# Fitting a nanobody to a helical patch on DctD

How do you cover a greasy patch that has negative charges along its edge? That is the problem posed by this site on DctD, a C4-dicarboxylate transport transcriptional regulatory protein from Zetaproteobacteria. Its helices display phenylalanine, leucine and cysteine, which favor burial, beside aspartate and glutamate, which are costly to take out of water without a polar partner.

The target sequence is: MPIYIVDDNSDLSEFLSCLLTDIGYTTHSFSHPSDAIAHMQKTRQKPSILITDYNLPAMNGFELHLKALSLFENIKTIVISGRNVSEKIGKLHFLQKPFSPDEIAQLIQSIKTNDE

The starting nanobody is: QVQLQESGGGLVQAGGSLRLSCTTSGFFSRFLILSWFRQAPGEEREFVGAIRLSDGSTDYADSVKGRFTISRDNAKNTFYLQMNSLKTEDTAVYYCARRYEYEGVQYPQVWGQGTQVTVSS

Co-folded model of the target and the binder:
Amino acid sequence: MPIYIVDDNSDLSEFLSCLLTDIGYTTHSFSHPSDAIAHMQKTRQKPSILITDYNLPAMNGFELHLKALSLFENIKTIVISGRNVSEKIGKLHFLQKPFSPDEIAQLIQSIKTNDE
Amino acid sequence: QVQLQESGGGLVQAGGSLRLSCTTSGFFSRFLILSWFRQAPGEEREFVGAIRLSDGSTDYADSVKGRFTISRDNAKNTFYLQMNSLKTEDTAVYYCARRYEYEGVQYPQVWGQGTQVTVSS
Repeated sequence: MPIYIVDDNSDLSEFLSCLLTDIGYTTHSFSHPSDAIAHMQKTRQKPSILITDYNLPAMNGFELHLKALSLFENIKTIVISGRNVSEKIGKLHFLQKPFSPDEIAQLIQSIKTNDE
Repeated sequence: QVQLQESGGGLVQAGGSLRLSCTTSGFFSRFLILSWFRQAPGEEREFVGAIRLSDGSTDYADSVKGRFTISRDNAKNTFYLQMNSLKTEDTAVYYCARRYEYEGVQYPQVWGQGTQVTVSS
């Protein structure tokens, strides 16, 4: 199952895709949250992890998580932001930019291990 | 996991030329810095040169400027170190490396295994 990356910053989306592909993950990138939701609906495939920026066009990353949750049980979501928004995202995982490749790789591995 | 493999090392006479290759299992992207380092016995690993893939800019150690040139073949996921006018002090194990750079932050290097270059007088 692929990791979804939702960020309207195309440079960051491409960077994350390169980084995660290098360590063995398959990714799908979306610049608009509605495209990510439409892809989930069309494919009926749950993403293994939803990685989303907090600030998106039309909605924030927490709202995107809630929409994904209406489609699939147990959506695992990492919110990324240049500001500390941890108080605004409930129990979701949070990474503040800038973060190292080790930080995101370890977080993803932790999430996947707990899913077992 | 991305892997790097050097090749092309060997024995060469002073004044000669040698081209090293580094093949990587990952694709090149505009976020990469591709580098060569070297290490002589009993010395720390030293920077030789790098190319930033975002703009093609290069940087070389003063000791090799004008003699060494980095190039790449994106289709083969391979980059090169062309070494001309070799000197005995260029004798070292040469390592290729790659790292990501994003928004001014440089990420840790991924290293190759090394290839021996020996320059005889």

Every structure here is a computational prediction, and every outcome comes from scoring the modelled interface, not from measurement. Residues are numbered sequentially along each chain, not by an antibody scheme.

In the starting model, the binder's Phe31 in CDR1 and Tyr100, Tyr102 and Tyr107 in CDR3 gather around target Phe15. Binder Arg30 pairs with target Asp11 and Glu14, while binder Arg98 and the framework residue Val2 meet target Asp22. Each step mutates the parent sequence, meaning the best design so far.

1. What do Tyr100→Phe and Pro108→Met do in CDR3? Predicted binding is essentially unchanged. Phe100 gives up the tyrosine's hydrogen bond to target Asp22 but still lies against Phe15, Cys18, Leu19 and Asp22. Met108 keeps the proline's contact with target Pro101 and adds Leu19. The loss and gain may cancel, or both may be small, and the parent sequence stays.

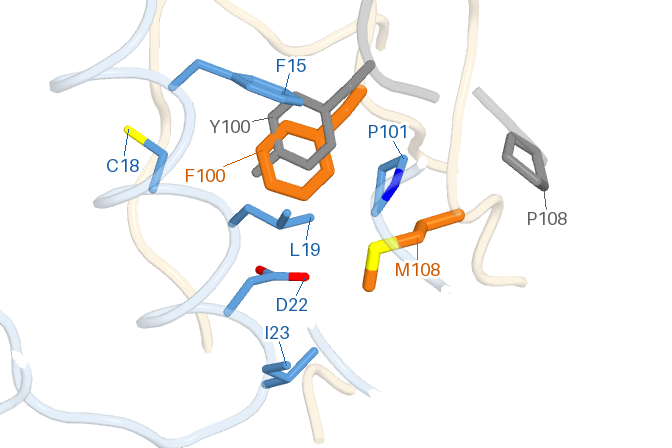
Tyr100→Phe and Pro108→Met near target Phe15, Leu19, Asp22 and Pro101, with old side chains in gray, new ones in orange and target residues in blue. Throughout, dashed lines are the polar contacts of just the one model drawn; a bond that most other predictions lack is treated as absent in the text.

2. How does the design respond to Phe31→Tyr with Tyr107→Ile? Predicted affinity decreases sharply. In the parent sequence, Phe31 rests on target Asp11, Glu14 and Phe15, while Tyr107 covers target Phe15, Ser100 and Pro101 and hydrogen-bonds to the backbone of Phe99. The variant cannot be placed reliably on the target, and neither mutation can be blamed alone.

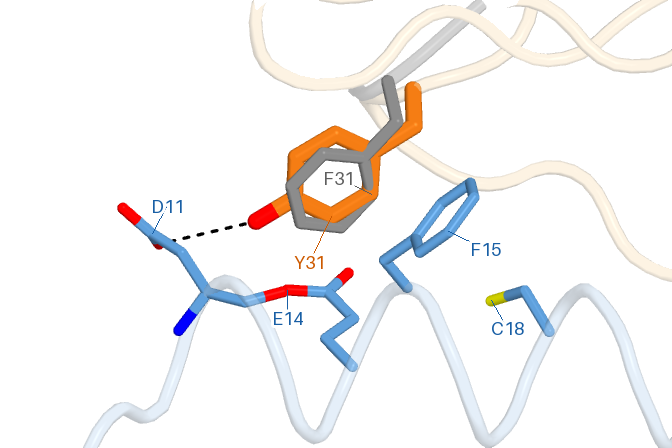
Phe31→Tyr beside target Asp11, Glu14, Phe15 and Cys18.

3. What if Tyr100→Phe is paired with Pro108→His? Predicted binding is improved, and this becomes the parent sequence. Phe100 again keeps its packing without the hydrogen bond to target Asp22. His108 trades the proline's contact with target Pro101 for Leu19 and Ile23. Only position 108 differs from step 1, so histidine is favored over methionine here, perhaps because its flat ring fits against those aliphatic side chains.

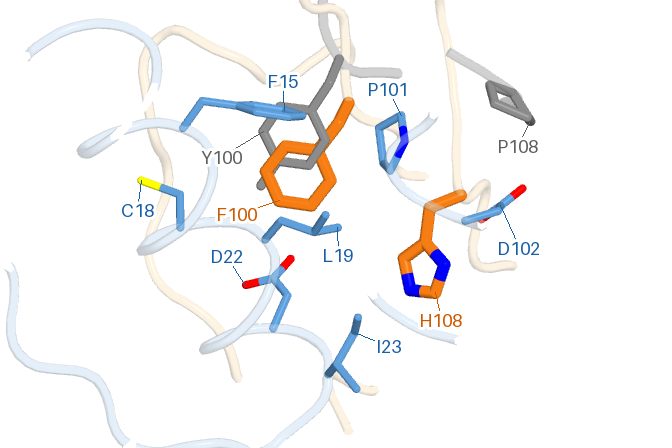
Tyr100→Phe and Pro108→His with target Phe15, Leu19, Asp22, Ile23 and Pro101.

4. What comes of Arg30→Leu in CDR1? This mutation is expected to hurt badly. Arg30 forms salt bridges with target Asp11 and Glu14, and with leucine there the model finds no dependable binding position. The charge pairing probably helps to seat the loop, whereas a pure hydrocarbon has nothing to offer the carboxylates.

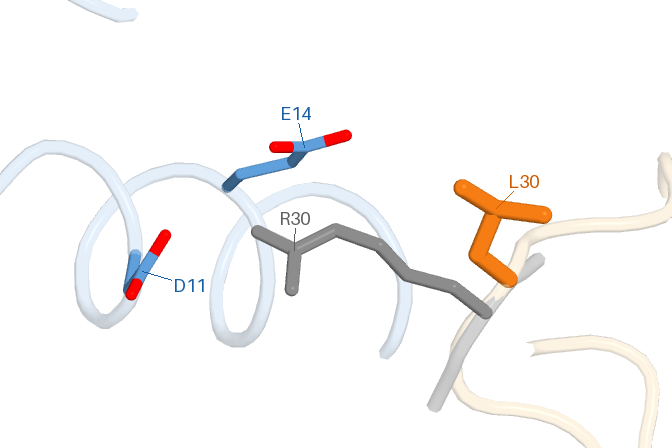
Arg30→Leu next to target Asp11 and Glu14.

5. How do Phe31→Tyr and Phe100→Ile fare together? The variant is far inferior by the score. Phe31 now sits on target Glu14, Phe15 and Cys18, and Phe100 spans target Phe15, Cys18, Leu19 and Asp22. Adding a hydroxyl to one ring and replacing the other with a branched chain leaves the docking uncertain. Tyr31 also appears in step 2, which makes it a suspect without isolating it.

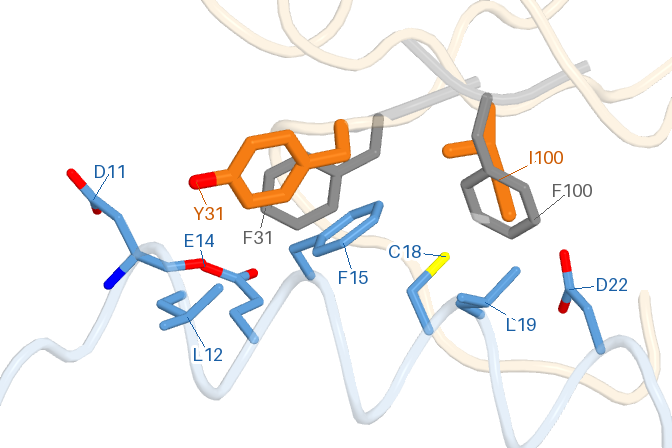
Phe100→Ile and Phe31→Tyr around target Glu14, Phe15, Cys18 and Leu19.

6. What happens when CDR1 takes Gly26→Asn, Arg30→Thr and Phe31→Leu? Predicted binding is greatly reduced, and no trustworthy complex emerges. Gly26 only grazes target Asp22 in the parent sequence, but Arg30 pairs with target Asp11 and Glu14, and Phe31 covers the adjoining helix surface. Losing the arginine could be enough, as in step 4, though the other mutations may contribute.

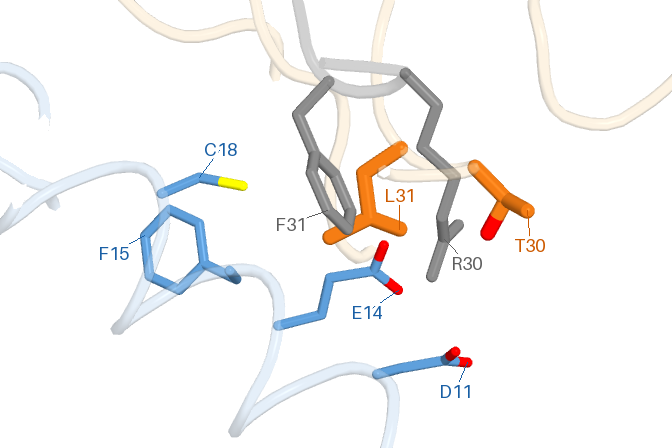
Phe31→Leu and Arg30→Thr near target Asp11, Glu14, Phe15 and Cys18.

7. What is the effect of Ser29→Leu, Tyr102→Val and Tyr107→Met? Predicted affinity decreases. Leu29 adds target Phe15 to the serine's contact with Cys18. Val102 touches target Asp11, Leu12 and Phe15 but lacks the tyrosine's hydrogen bond to the Leu12 backbone, and Met107 lets go of target Pro101. The whole binder shifts, gaining CDR3 contacts with target Phe15, Phe99 and Pro101 while its Val2 and Arg98 both lose target Asp22. The new contacts apparently do not repay those losses.

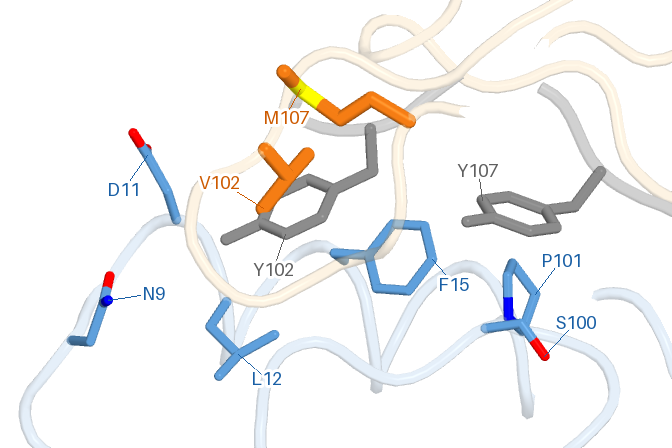
Tyr102→Val and Tyr107→Met with target Asp11, Leu12, Phe15 and Pro101.

8. Where do Arg30→Asp, Phe31→Arg and Arg98→His lead? They are expected to hurt severely, and the binder's placement becomes unreliable. The mutations remove the arginines that pair with target Asp11, Glu14 and Asp22, along with a ring that lies on target Phe15. Asp30 would probably repel the nearby acids, and a new arginine next door does not rescue the combination.

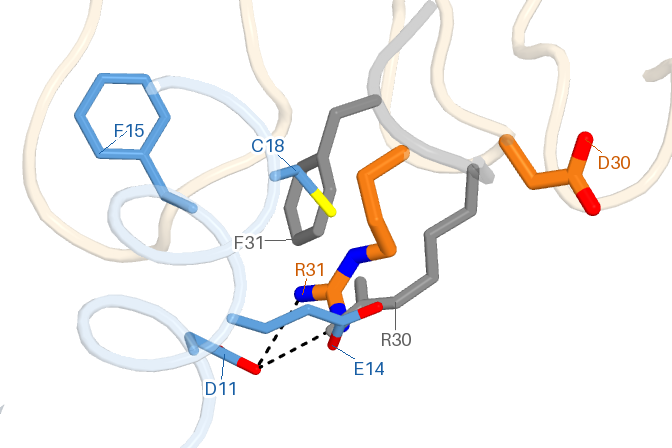
Phe31→Arg and Arg30→Asp beside target Asp11, Glu14, Phe15 and Cys18.

9. What about Gly26→Asn with Ser29→Asp? Predicted affinity decreases steeply. Asn26 turns a glancing contact with target Asp22 into a hydrogen bond, while Asp29 loses the serine's contact with target Cys18. A negative charge near this acidic surface may be costly, or the loop may need glycine's flexibility. Either way, an added hydrogen bond does not guarantee a better design.

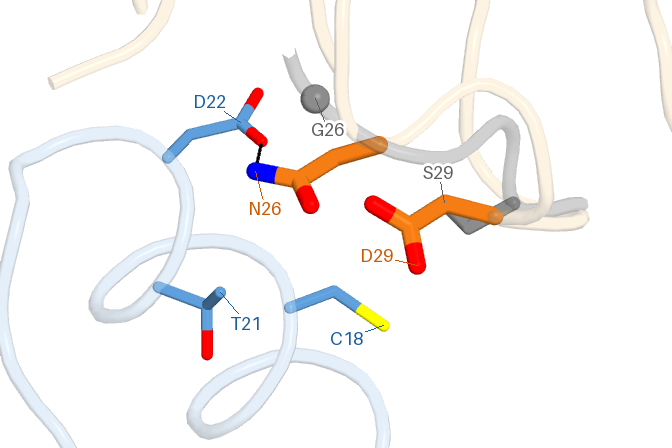
Gly26→Asn and Ser29→Asp near target Cys18, Thr21 and Asp22.

10. How does the trio Phe27→Gln, Phe100→Leu and Val105→Arg compare? It is superior by the score, and all three are carried forward. Binder position 27 has no stable target contact before or after. Leu100 keeps target Phe15, Cys18 and Leu19 but leaves Asp22, and Arg105 brushes target Pro98, Phe99 and Ser100, where valine makes no lasting contact. Elsewhere, binder Tyr107 regains its hydrogen bond to the target Phe99 backbone, His108 meets target Asp22, and Ser29 loses target Cys18. Leucine may suit the nonpolar surface and arginine the acidic surroundings, but the credit cannot be divided.

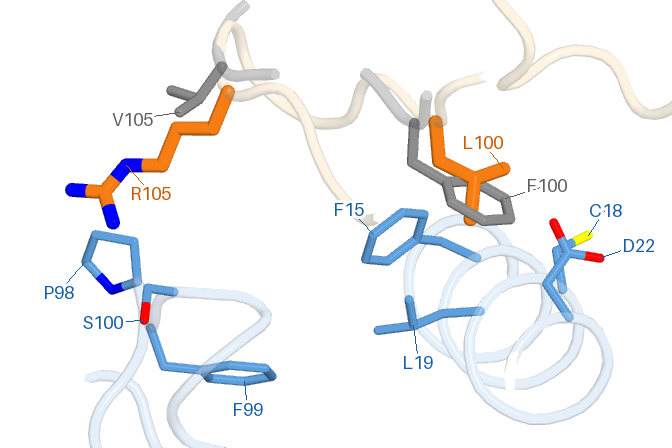
Phe100→Leu and Val105→Arg with target Phe15, Cys18, Leu19, Pro98, Phe99 and Ser100.

11. What follows from Arg98→Gly and Tyr107→Trp? Predicted binding is much reduced, with no convincing arrangement of the two proteins. Glycine cannot form the salt bridge to target Asp22, and tryptophan puts a larger ring where Tyr107 meets target Phe15, Phe99, Ser100 and Pro101. Lost charge pairing and crowding are both plausible causes.

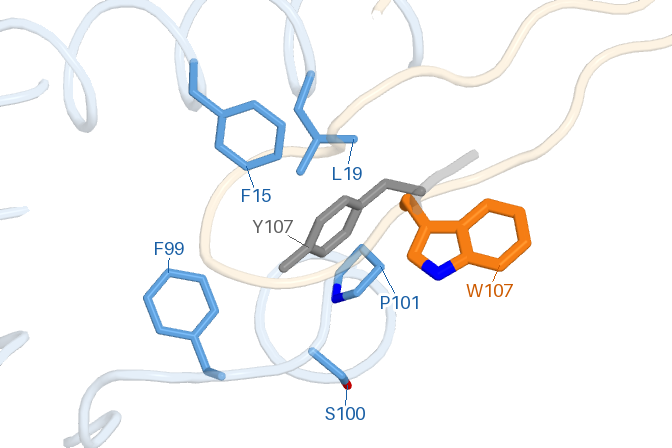
Tyr107→Trp, laid onto the earlier design's pose, near target Phe15, Leu19, Phe99, Ser100 and Pro101.

12. And Tyr107→Ser on its own? Predicted affinity increases, giving a new parent sequence. Ser107 keeps only target Pro101, giving up Phe15, Ser100 and the hydrogen bond to Phe99. Its neighbors adjust: Arg105 settles onto target Ser100, and His108 leaves target Asp22 and Ile23 to hydrogen-bond with target Asp102. Binder Leu100 also loses target Cys18. The smaller residue seems to let CDR3 sit differently, so the benefit probably arises beyond the mutated position.

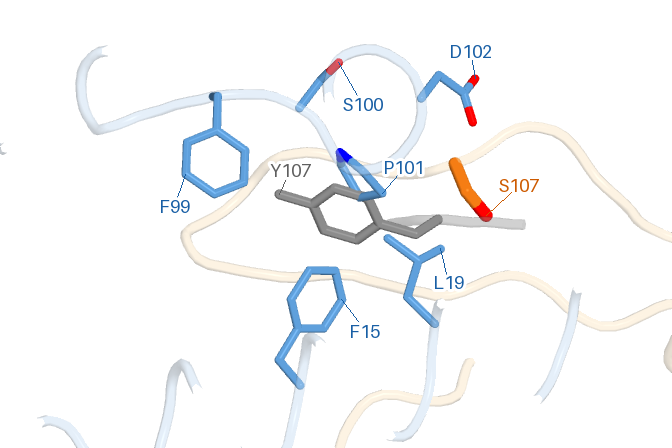
Tyr107→Ser among target Phe15, Phe99, Ser100, Pro101 and Asp102.

13. What does Arg98→Tyr do at the base of CDR3? The result is far inferior by the score, and the model can no longer dock the binder with confidence. A neutral tyrosine cannot reproduce the salt bridge with target Asp22. Because this is the only mutation, it suggests that the arginine anchors this end of the site.

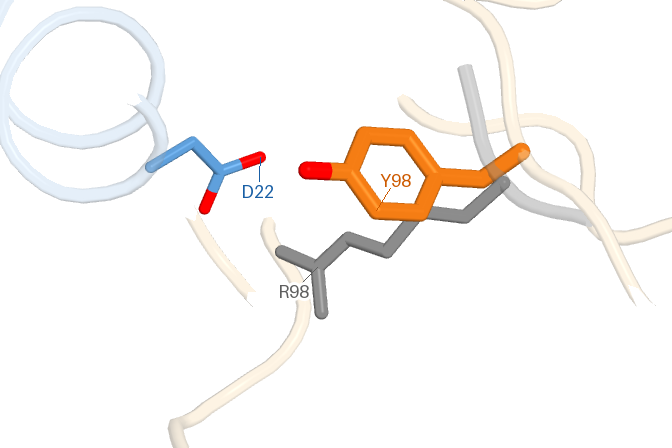
Arg98→Tyr, laid onto the earlier design's pose, beside target Asp22.

14. How does Tyr102→Arg play out? Predicted binding is reduced. The tyrosine lies against target Asp11, Leu12 and Phe15, and arginine keeps the latter two while forming a salt bridge with Asp11. Binder Phe31 moves from target Cys18 to Asp11, Leu100 regains target Cys18, and His108 loses its backbone hydrogen bond to target Asp102. A ring may cover this partly nonpolar spot better than a flexible, charged chain does.

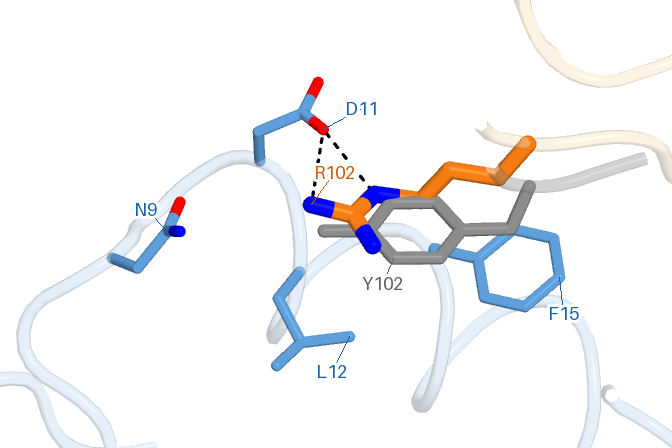
Tyr102→Arg with target Asn9, Asp11, Leu12 and Phe15.

15. What changes with Glu101→Tyr in CDR3? Predicted affinity decreases by a wide margin. Both the old and new side chains only skim target Phe15, so the contacts do not explain the result. An effect on the loop's own shape is one possibility.

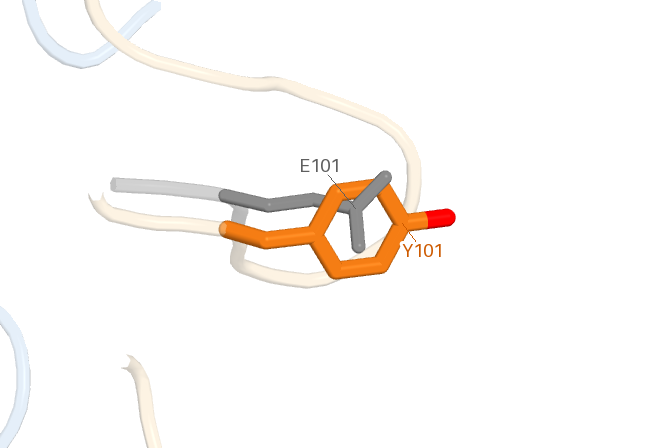
Glu101→Tyr, with no target residue close enough to be drawn.

16. What if Arg30→His accompanies Tyr102→Arg? The pair is expected to hurt. His30 makes only faint contact with target Asp11 and Glu14, in place of the arginine's salt bridges. Arg102 again pairs with target Asp11 and rests on Leu12 and Phe15, while binder Phe31 gains target Asp11 and Leu100 gains target Cys18. The modelled complex can therefore survive without Arg30, but since Arg102 is unfavorable alone, histidine's share of the loss is unclear.

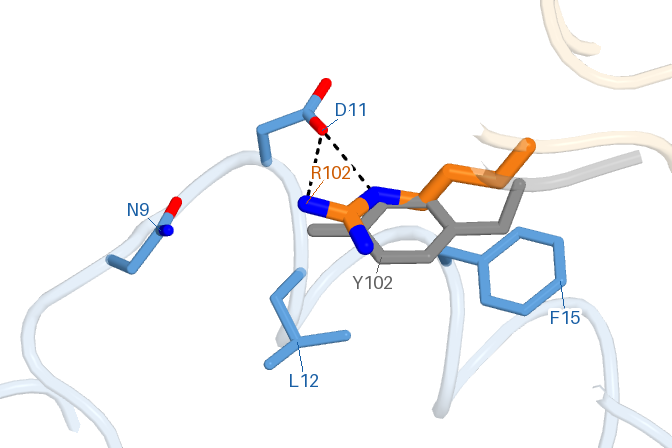
Tyr102→Arg in the double mutant, near target Asn9, Asp11, Leu12 and Phe15.

The best design overall comes from step 12. It differs from the start by Phe27→Gln, Tyr100→Leu, Val105→Arg, Tyr107→Ser and Pro108→His. Its predicted binding is greatly improved, and its interface is modelled with confidence.

Its sequence is: QVQLQESGGGLVQAGGSLRLSCTTSGQFSRFLILSWFRQAPGEEREFVGAIRLSDGSTDYADSVKGRFTISRDNAKNTFYLQMNSLKTEDTAVYYCARRLEYEGRQSHQVWGQGTQVTVSS

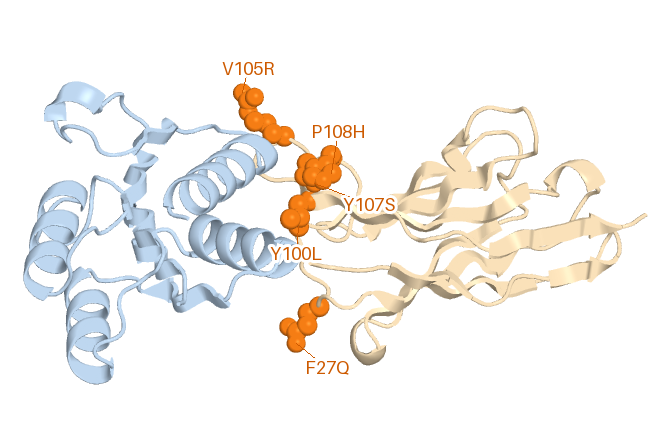
The final complex, with the target in pale blue, the binder in pale orange and side chains that differ from the start as orange spheres.

So what does this target want? The predictions favor positive charges at both acidic ends of the patch: binder Arg30 for target Asp11 and Glu14, and binder Arg98 for target Asp22, whose backbone also hydrogen-bonds to binder Val2. Between them, they favor a largely nonpolar cover over target Phe15, made of the binder's aromatic Phe31 and Tyr102 and aliphatic Leu100. Along the target stretch from Phe99 to Asp102, the preferred binder combination is a long Arg105, a small Ser107 and a hydrogen-bonding His108.

The predictions argue against replacing either anchoring arginine, and against arginine at binder position 102 or tyrosine at 101. Acidic residues in CDR1 and substitutes for binder Phe31 also look risky, though they appear only alongside other mutations. Throughout, a new salt bridge or hydrogen bond has to be weighed against what the rest of the modelled interface gives up.